Editing a nanobody against a DUF1904 family protein

The target was a DUF1904 family protein from Odoribacteraceae: MPFFKFHFVEASRMAGVSRRMADRLQETIGCPREHIVFELIHSSVVEDVTIKSGNDWPYVEVDYFERPPEVQHEVAKVIYECLMAAGYQNSDVYFRYLTPENYYENGACLK

The starting nanobody, numbered sequentially along its chain: QVQLVESGGGLVQAGGSLRLSCAASGFRYDPERMAWYRQAPGKEREWVAAITAVTGSTKYADSVKGRFTISRDNAKNTVYLQMNSLKPEDTAVYYCYVGSMYQYWGQGTQVTVSA

All structures and binding outcomes described here came from a prediction model, not from measurement.

The first mutant carried T52I in CDR2, and its predicted binding was stronger than that of the starting design. Threonine had rested against target G30, whereas isoleucine lay against target E27, plausibly covering the nonpolar stem of that glutamate. Binder T55 also came against E27, and binder R33 gained a hydrogen bond to the backbone of target T28. This mutant became the baseline.

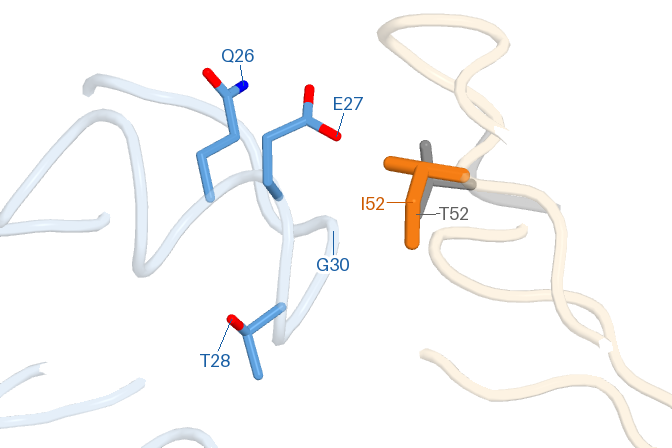
T52I is shown with the old side chain in gray, the new one in orange, and target Q26, E27, T28 and G30 in blue. Each close-up shows one of several predicted models, with close polar atoms joined by dashes; only those that persist from model to model count as bonds in the text.

R33I, in CDR1, made the nanobody far less likely to bind, by the model. Arginine had reached the backbone of target T28 and leaned on V71, but isoleucine only grazed target R67 and V71. Binder I52 and T55 also lost their packing against target E27. A short, branched side chain probably could not span the gap, and R33 stayed.

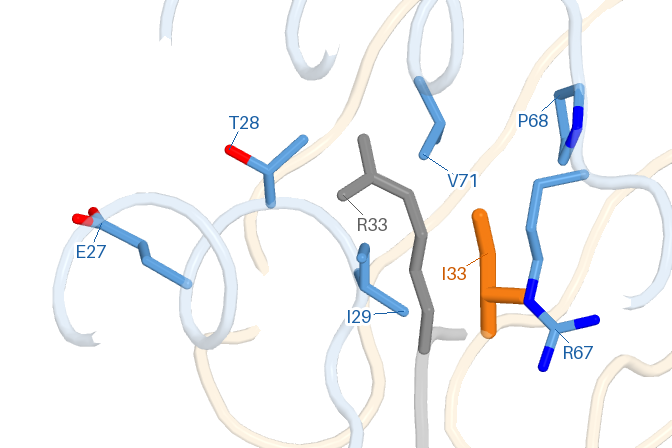
R33I is shown with target T28, R67 and V71.

With M101Y in CDR3, predicted affinity was higher. Methionine had touched target F65 and L110, and tyrosine kept both while adding target M1, as might suit a broad ring on a hydrophobic patch. Binder R28 gained a hydrogen bond to the backbone of target K111, and binder Y102 one to target E101, although binder Q103 lost its bond to the backbone of target E66. The edit joined the baseline.

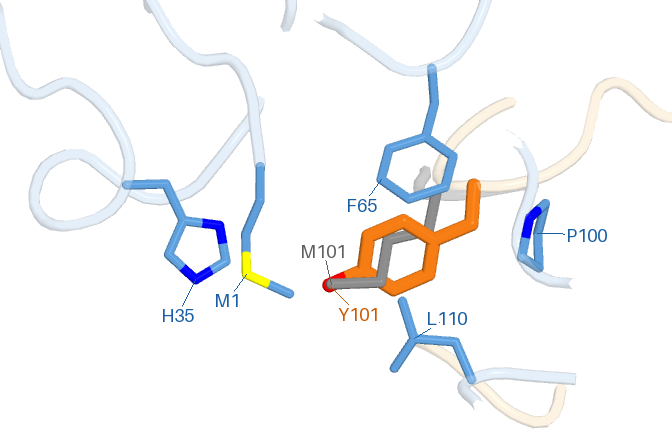
M101Y is shown with target M1, F65 and L110.

The CDR2 edit S57D was disfavored by the calculation. Serine had hydrogen-bonded to target E27, and aspartate put a negative charge beside that acid. The likely repulsion would explain why binder I52 and T55 also lost contacts with E27. A new salt bridge from binder R33 to target E70 did not make up the difference, so serine was kept.

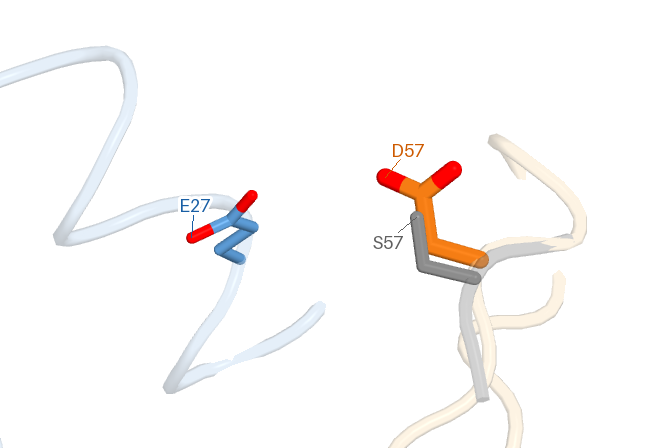
S57D is shown with target E27.

Predicted binding was much weaker with Y29M in CDR1. Tyrosine had both packed against target L110 and hydrogen-bonded to its backbone, a combination that methionine, lacking a ring and a hydroxyl, is poorly equipped to supply. The model could not place this mutant reliably, so that explanation rests on the old contacts alone.

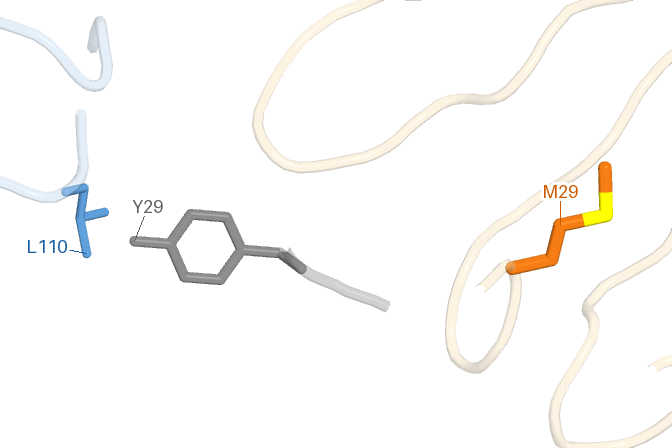
Y29M is laid onto the earlier design's pose beside target L110.

Y29V+I52N+Y102I, with an edit in each CDR, was strongly disfavored by the calculation. It replaced the binder residues that had met target L110, E27, and P100 and E101, respectively, and no dependable binding arrangement emerged. Losing Y29 may have been enough, given the previous mutant, but the three effects could not be separated.

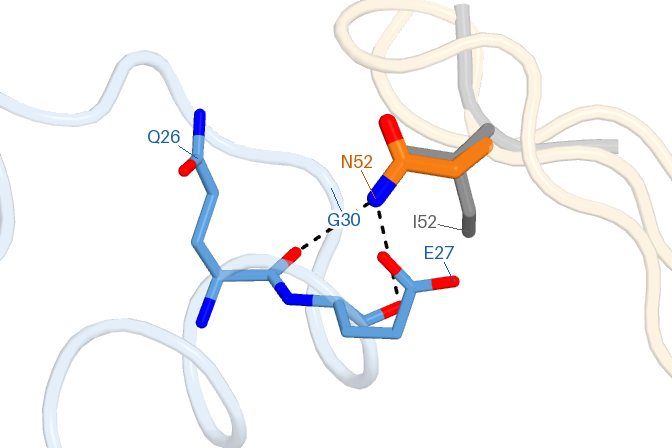
I52N is shown with target Q26, E27 and G30.

V54P in CDR2 left predicted affinity about the same. Valine had touched target Q26, while proline settled against G30, and binder Y102 lost its hydrogen bond to target E101. One small nonpolar contact seemed to stand in for another, and the baseline kept valine.

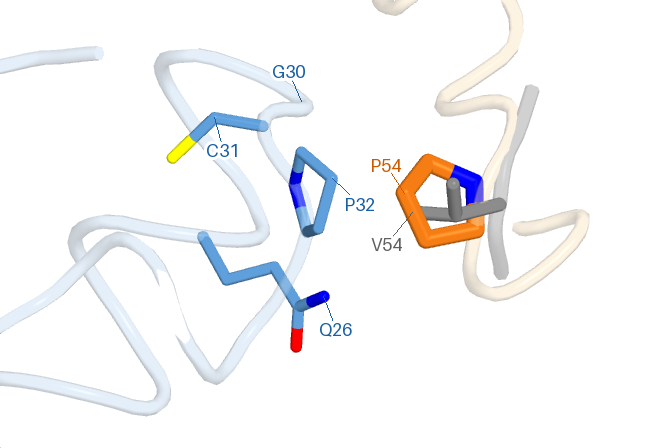
V54P is shown with target Q26, G30, C31 and P32.

The mutant K59E+S100K+Y101F was much less likely to bind, by the model, and its position on the target was uncertain. In CDR2, K59 had formed a salt bridge with target E27. In CDR3, the backbone of S100 had bonded to target R67, and Y101 had covered the patch around target F65. Putting an acid near E27 and a base near R67 could have caused repulsion at both places, though no edit was tested alone.

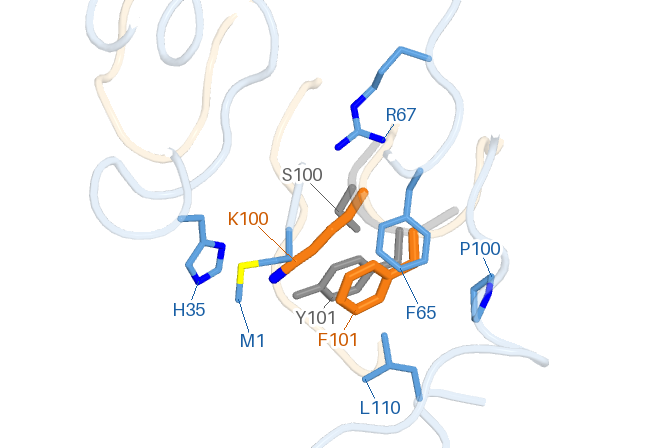
Y101F and S100K are shown with target M1, F65, R67 and L110.

For R28Q in CDR1, predicted binding was essentially unchanged. Arginine's hydrogen bond to the backbone of target K111 gave way to a glancing touch on L110 and K111, while binder Q103 came against target E66. The lost bond apparently contributed little, and the edit was not carried forward.

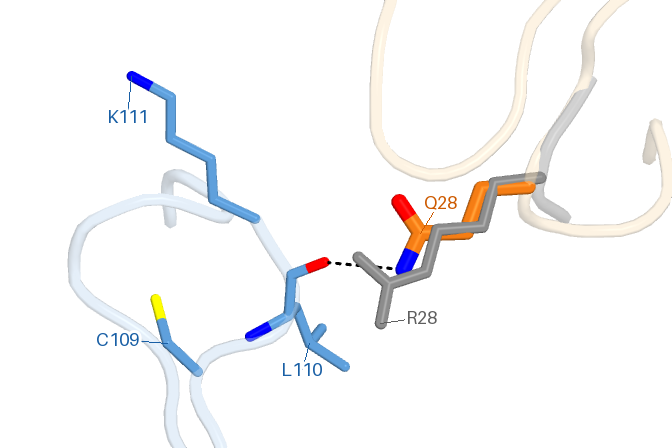
R28Q is shown with target C109, L110 and K111.

R28T was likewise neither favored nor disfavored by the calculation. Threonine made no lasting contact with the target, and binder Q103 again met target E66. Arginine remained in the baseline, but the two replacements suggested that the interface did not depend on it.

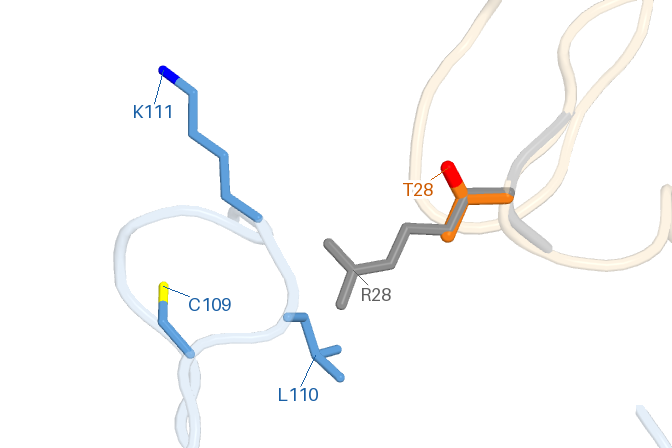
R28T is shown with target C109, L110 and K111.

Predicted affinity was far lower for Y29V+V54Q+Y102F, which the model could not dock with confidence. The original residues had met target L110, Q26, and P100 and E101, respectively, and phenylalanine lacks the hydroxyl that Y102 could offer to E101. The blame could not be divided, although every mutant lacking binder Y29 had fared badly.

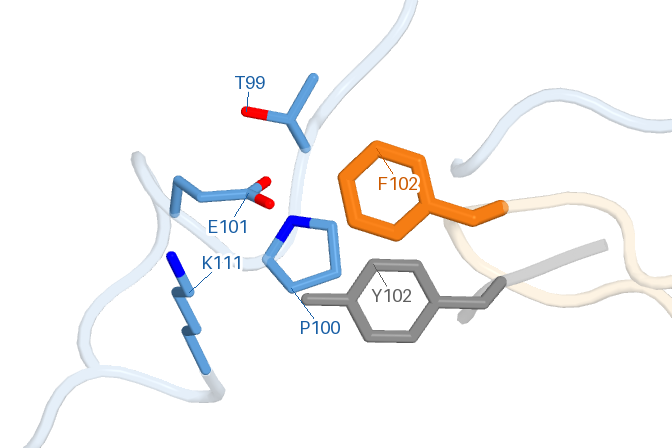
Y102F is laid onto the earlier design's pose beside target P100 and E101.

Y97M, at the base of CDR3, made predicted binding much weaker. Tyrosine had lain against target P68, and aromatic rings often stack well on proline. Flexible methionine may have lost that fit or supported the binder's loop less well, but there was no reliable pose in which to check.

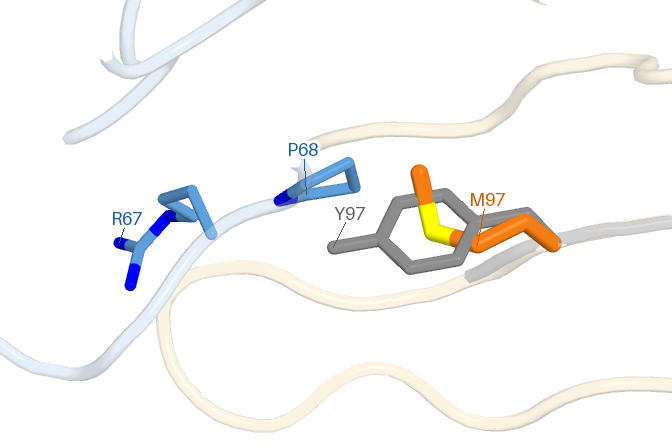
Y97M is laid onto the earlier design's pose beside target R67 and P68.

With Y101V, the nanobody was about as likely to bind as the baseline, by the model. Valine kept target F65 and L110 and exchanged M1 for target P100. Binder S100 and Y102 lost hydrogen bonds, while binder Q103 gained one to the backbone of target E66. The patch therefore seemed to need no ring, and the contacts did not clearly explain why valine matched tyrosine when methionine had not. Tyrosine was retained.

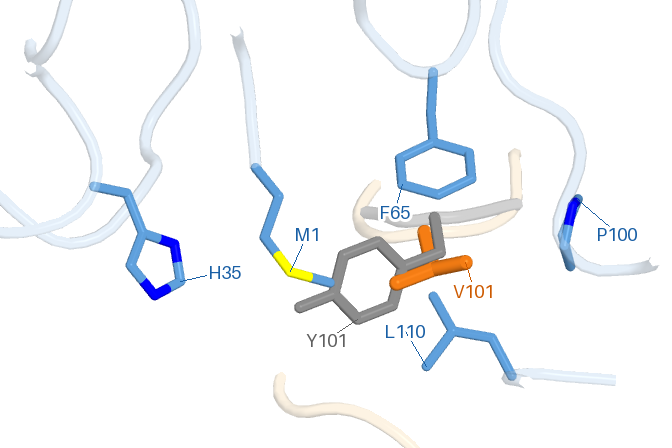
Y101V is shown with target M1, F65, P100 and L110.

The calculation heavily disfavored E32S in CDR1. Glutamate had lain along target G30 and C31 and formed a salt bridge with target R67. Serine has neither the length nor the charge for that role, which probably explains why no convincing complex appeared.

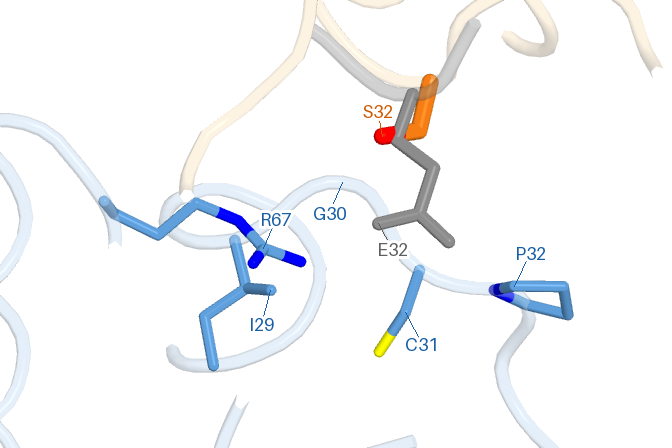
E32S is laid onto the earlier design's pose beside target G30, C31 and R67.

I52K gave a far lower predicted affinity, again without a trustworthy pose. Lysine might seem a natural partner for target E27, but isoleucine had met that residue through packing. Since threonine had also been accommodated, the site may prefer a compact, branched side chain to a long, charged one. Isoleucine stayed.

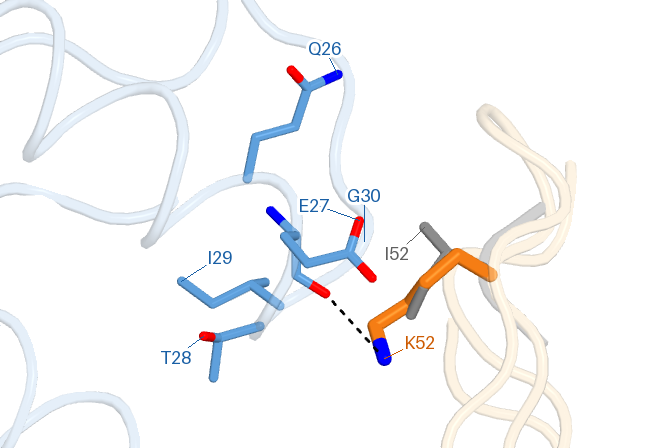
I52K is shown with target Q26, E27 and G30.

R33Y made predicted binding stronger. Tyrosine gave up arginine's hydrogen bond to the backbone of target T28, but kept V71 and packed against target R67. Binder Q103 shifted from target P68 to E66, and binder K59 lost its salt bridge with target E27. Taken with R33I, this suggested that the position needed reach and a broad packing surface more than a positive charge. This mutant became the baseline.

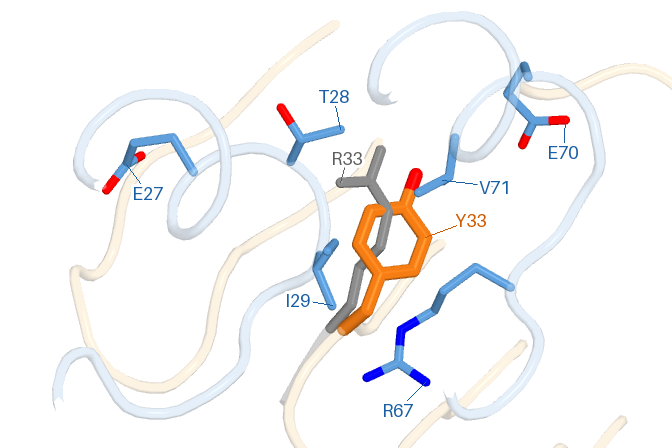
R33Y is shown with target T28, R67 and V71.

On this new baseline, V54P again made little difference to predicted affinity. Valine had only brushed target Q26, G30 and C31, whereas proline sat against G30, and binder K59 gained packing on target E27. The closer contact brought no clear benefit, and the edit was not adopted.

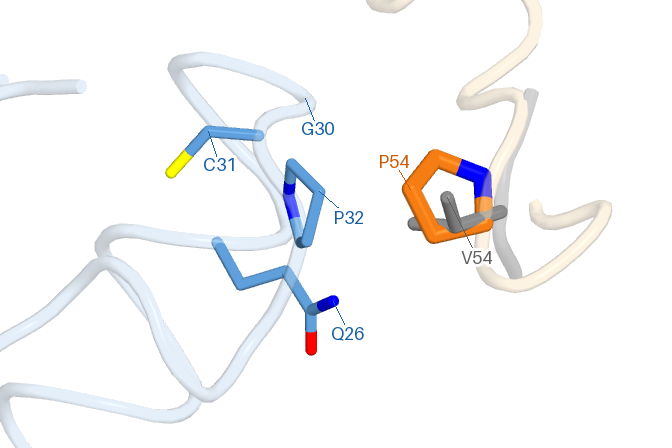
V54P is shown with target Q26, G30, C31 and P32.

V54P+S100N+Y102G was favored by the calculation. Proline again met target G30, and binder N100 preserved serine's backbone hydrogen bond to target R67. Glycine gave up tyrosine's contacts with target E101 and scarcely reached P100, while binder E32 gained packing on target P32. Because V54P alone had been neutral, the CDR3 edits probably contributed, separately or in combination with it, perhaps by letting that loop settle differently. The contacts did not make the gain clear. All three edits were kept.

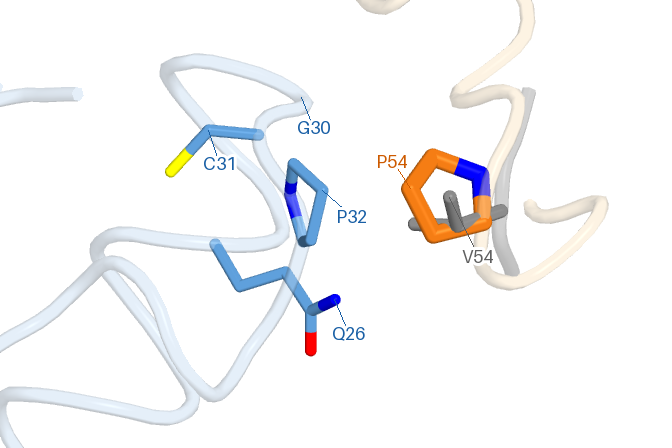
V54P is shown with target Q26, G30, C31 and P32.

The best design overall was this mutant, which carried R33Y+T52I+V54P+S100N+M101Y+Y102G relative to the start. Its interface was modelled with confidence, and its predicted binding was far stronger than that of the starting nanobody.

Its sequence was: QVQLVESGGGLVQAGGSLRLSCAASGFRYDPEYMAWYRQAPGKEREWVAAIIAPTGSTKYADSVKGRFTISRDNAKNTVYLQMNSLKPEDTAVYYCYVGNYGQYWGQGTQVTVSA

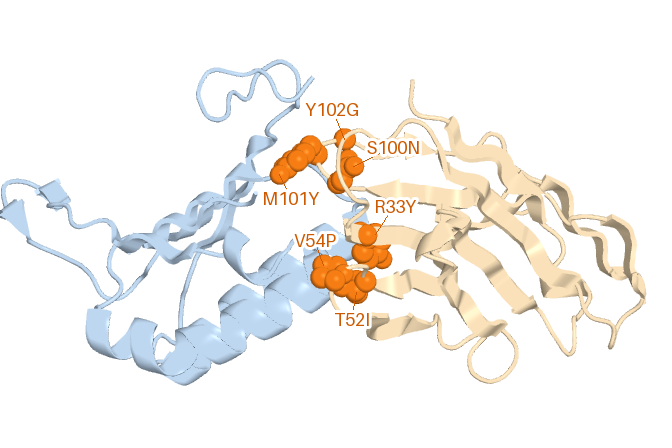
The whole final complex is shown with the target in pale blue, the binder in pale orange and the side chains that differ from the start as orange spheres.

Against this target, the predictions favored a binder that engaged three areas. Around target R67, P68 and V71, they favored an acid at binder position 32 to pair with R67, a large side chain at 33, preferably tyrosine, and tyrosine at 97 against P68. Framework Y37 and W47 met target E70 but were never varied. At target E27, they favored a compact hydrophobic residue at binder position 52, with hydrogen-bond donors such as T55, S57 and K59 nearby. Around target F65 and L110, they favored tyrosine at binder position 29 and tyrosine or valine at 101.

Binder positions 28 and 54 tolerated change, and the ring at 102 was dispensable, at least alongside V54P+S100N. The changes to avoid, by the model, were an acid beside target E27, lysine at binder position 52, a short side chain at 32 or 33, and the loss of tyrosine at 29 or 97.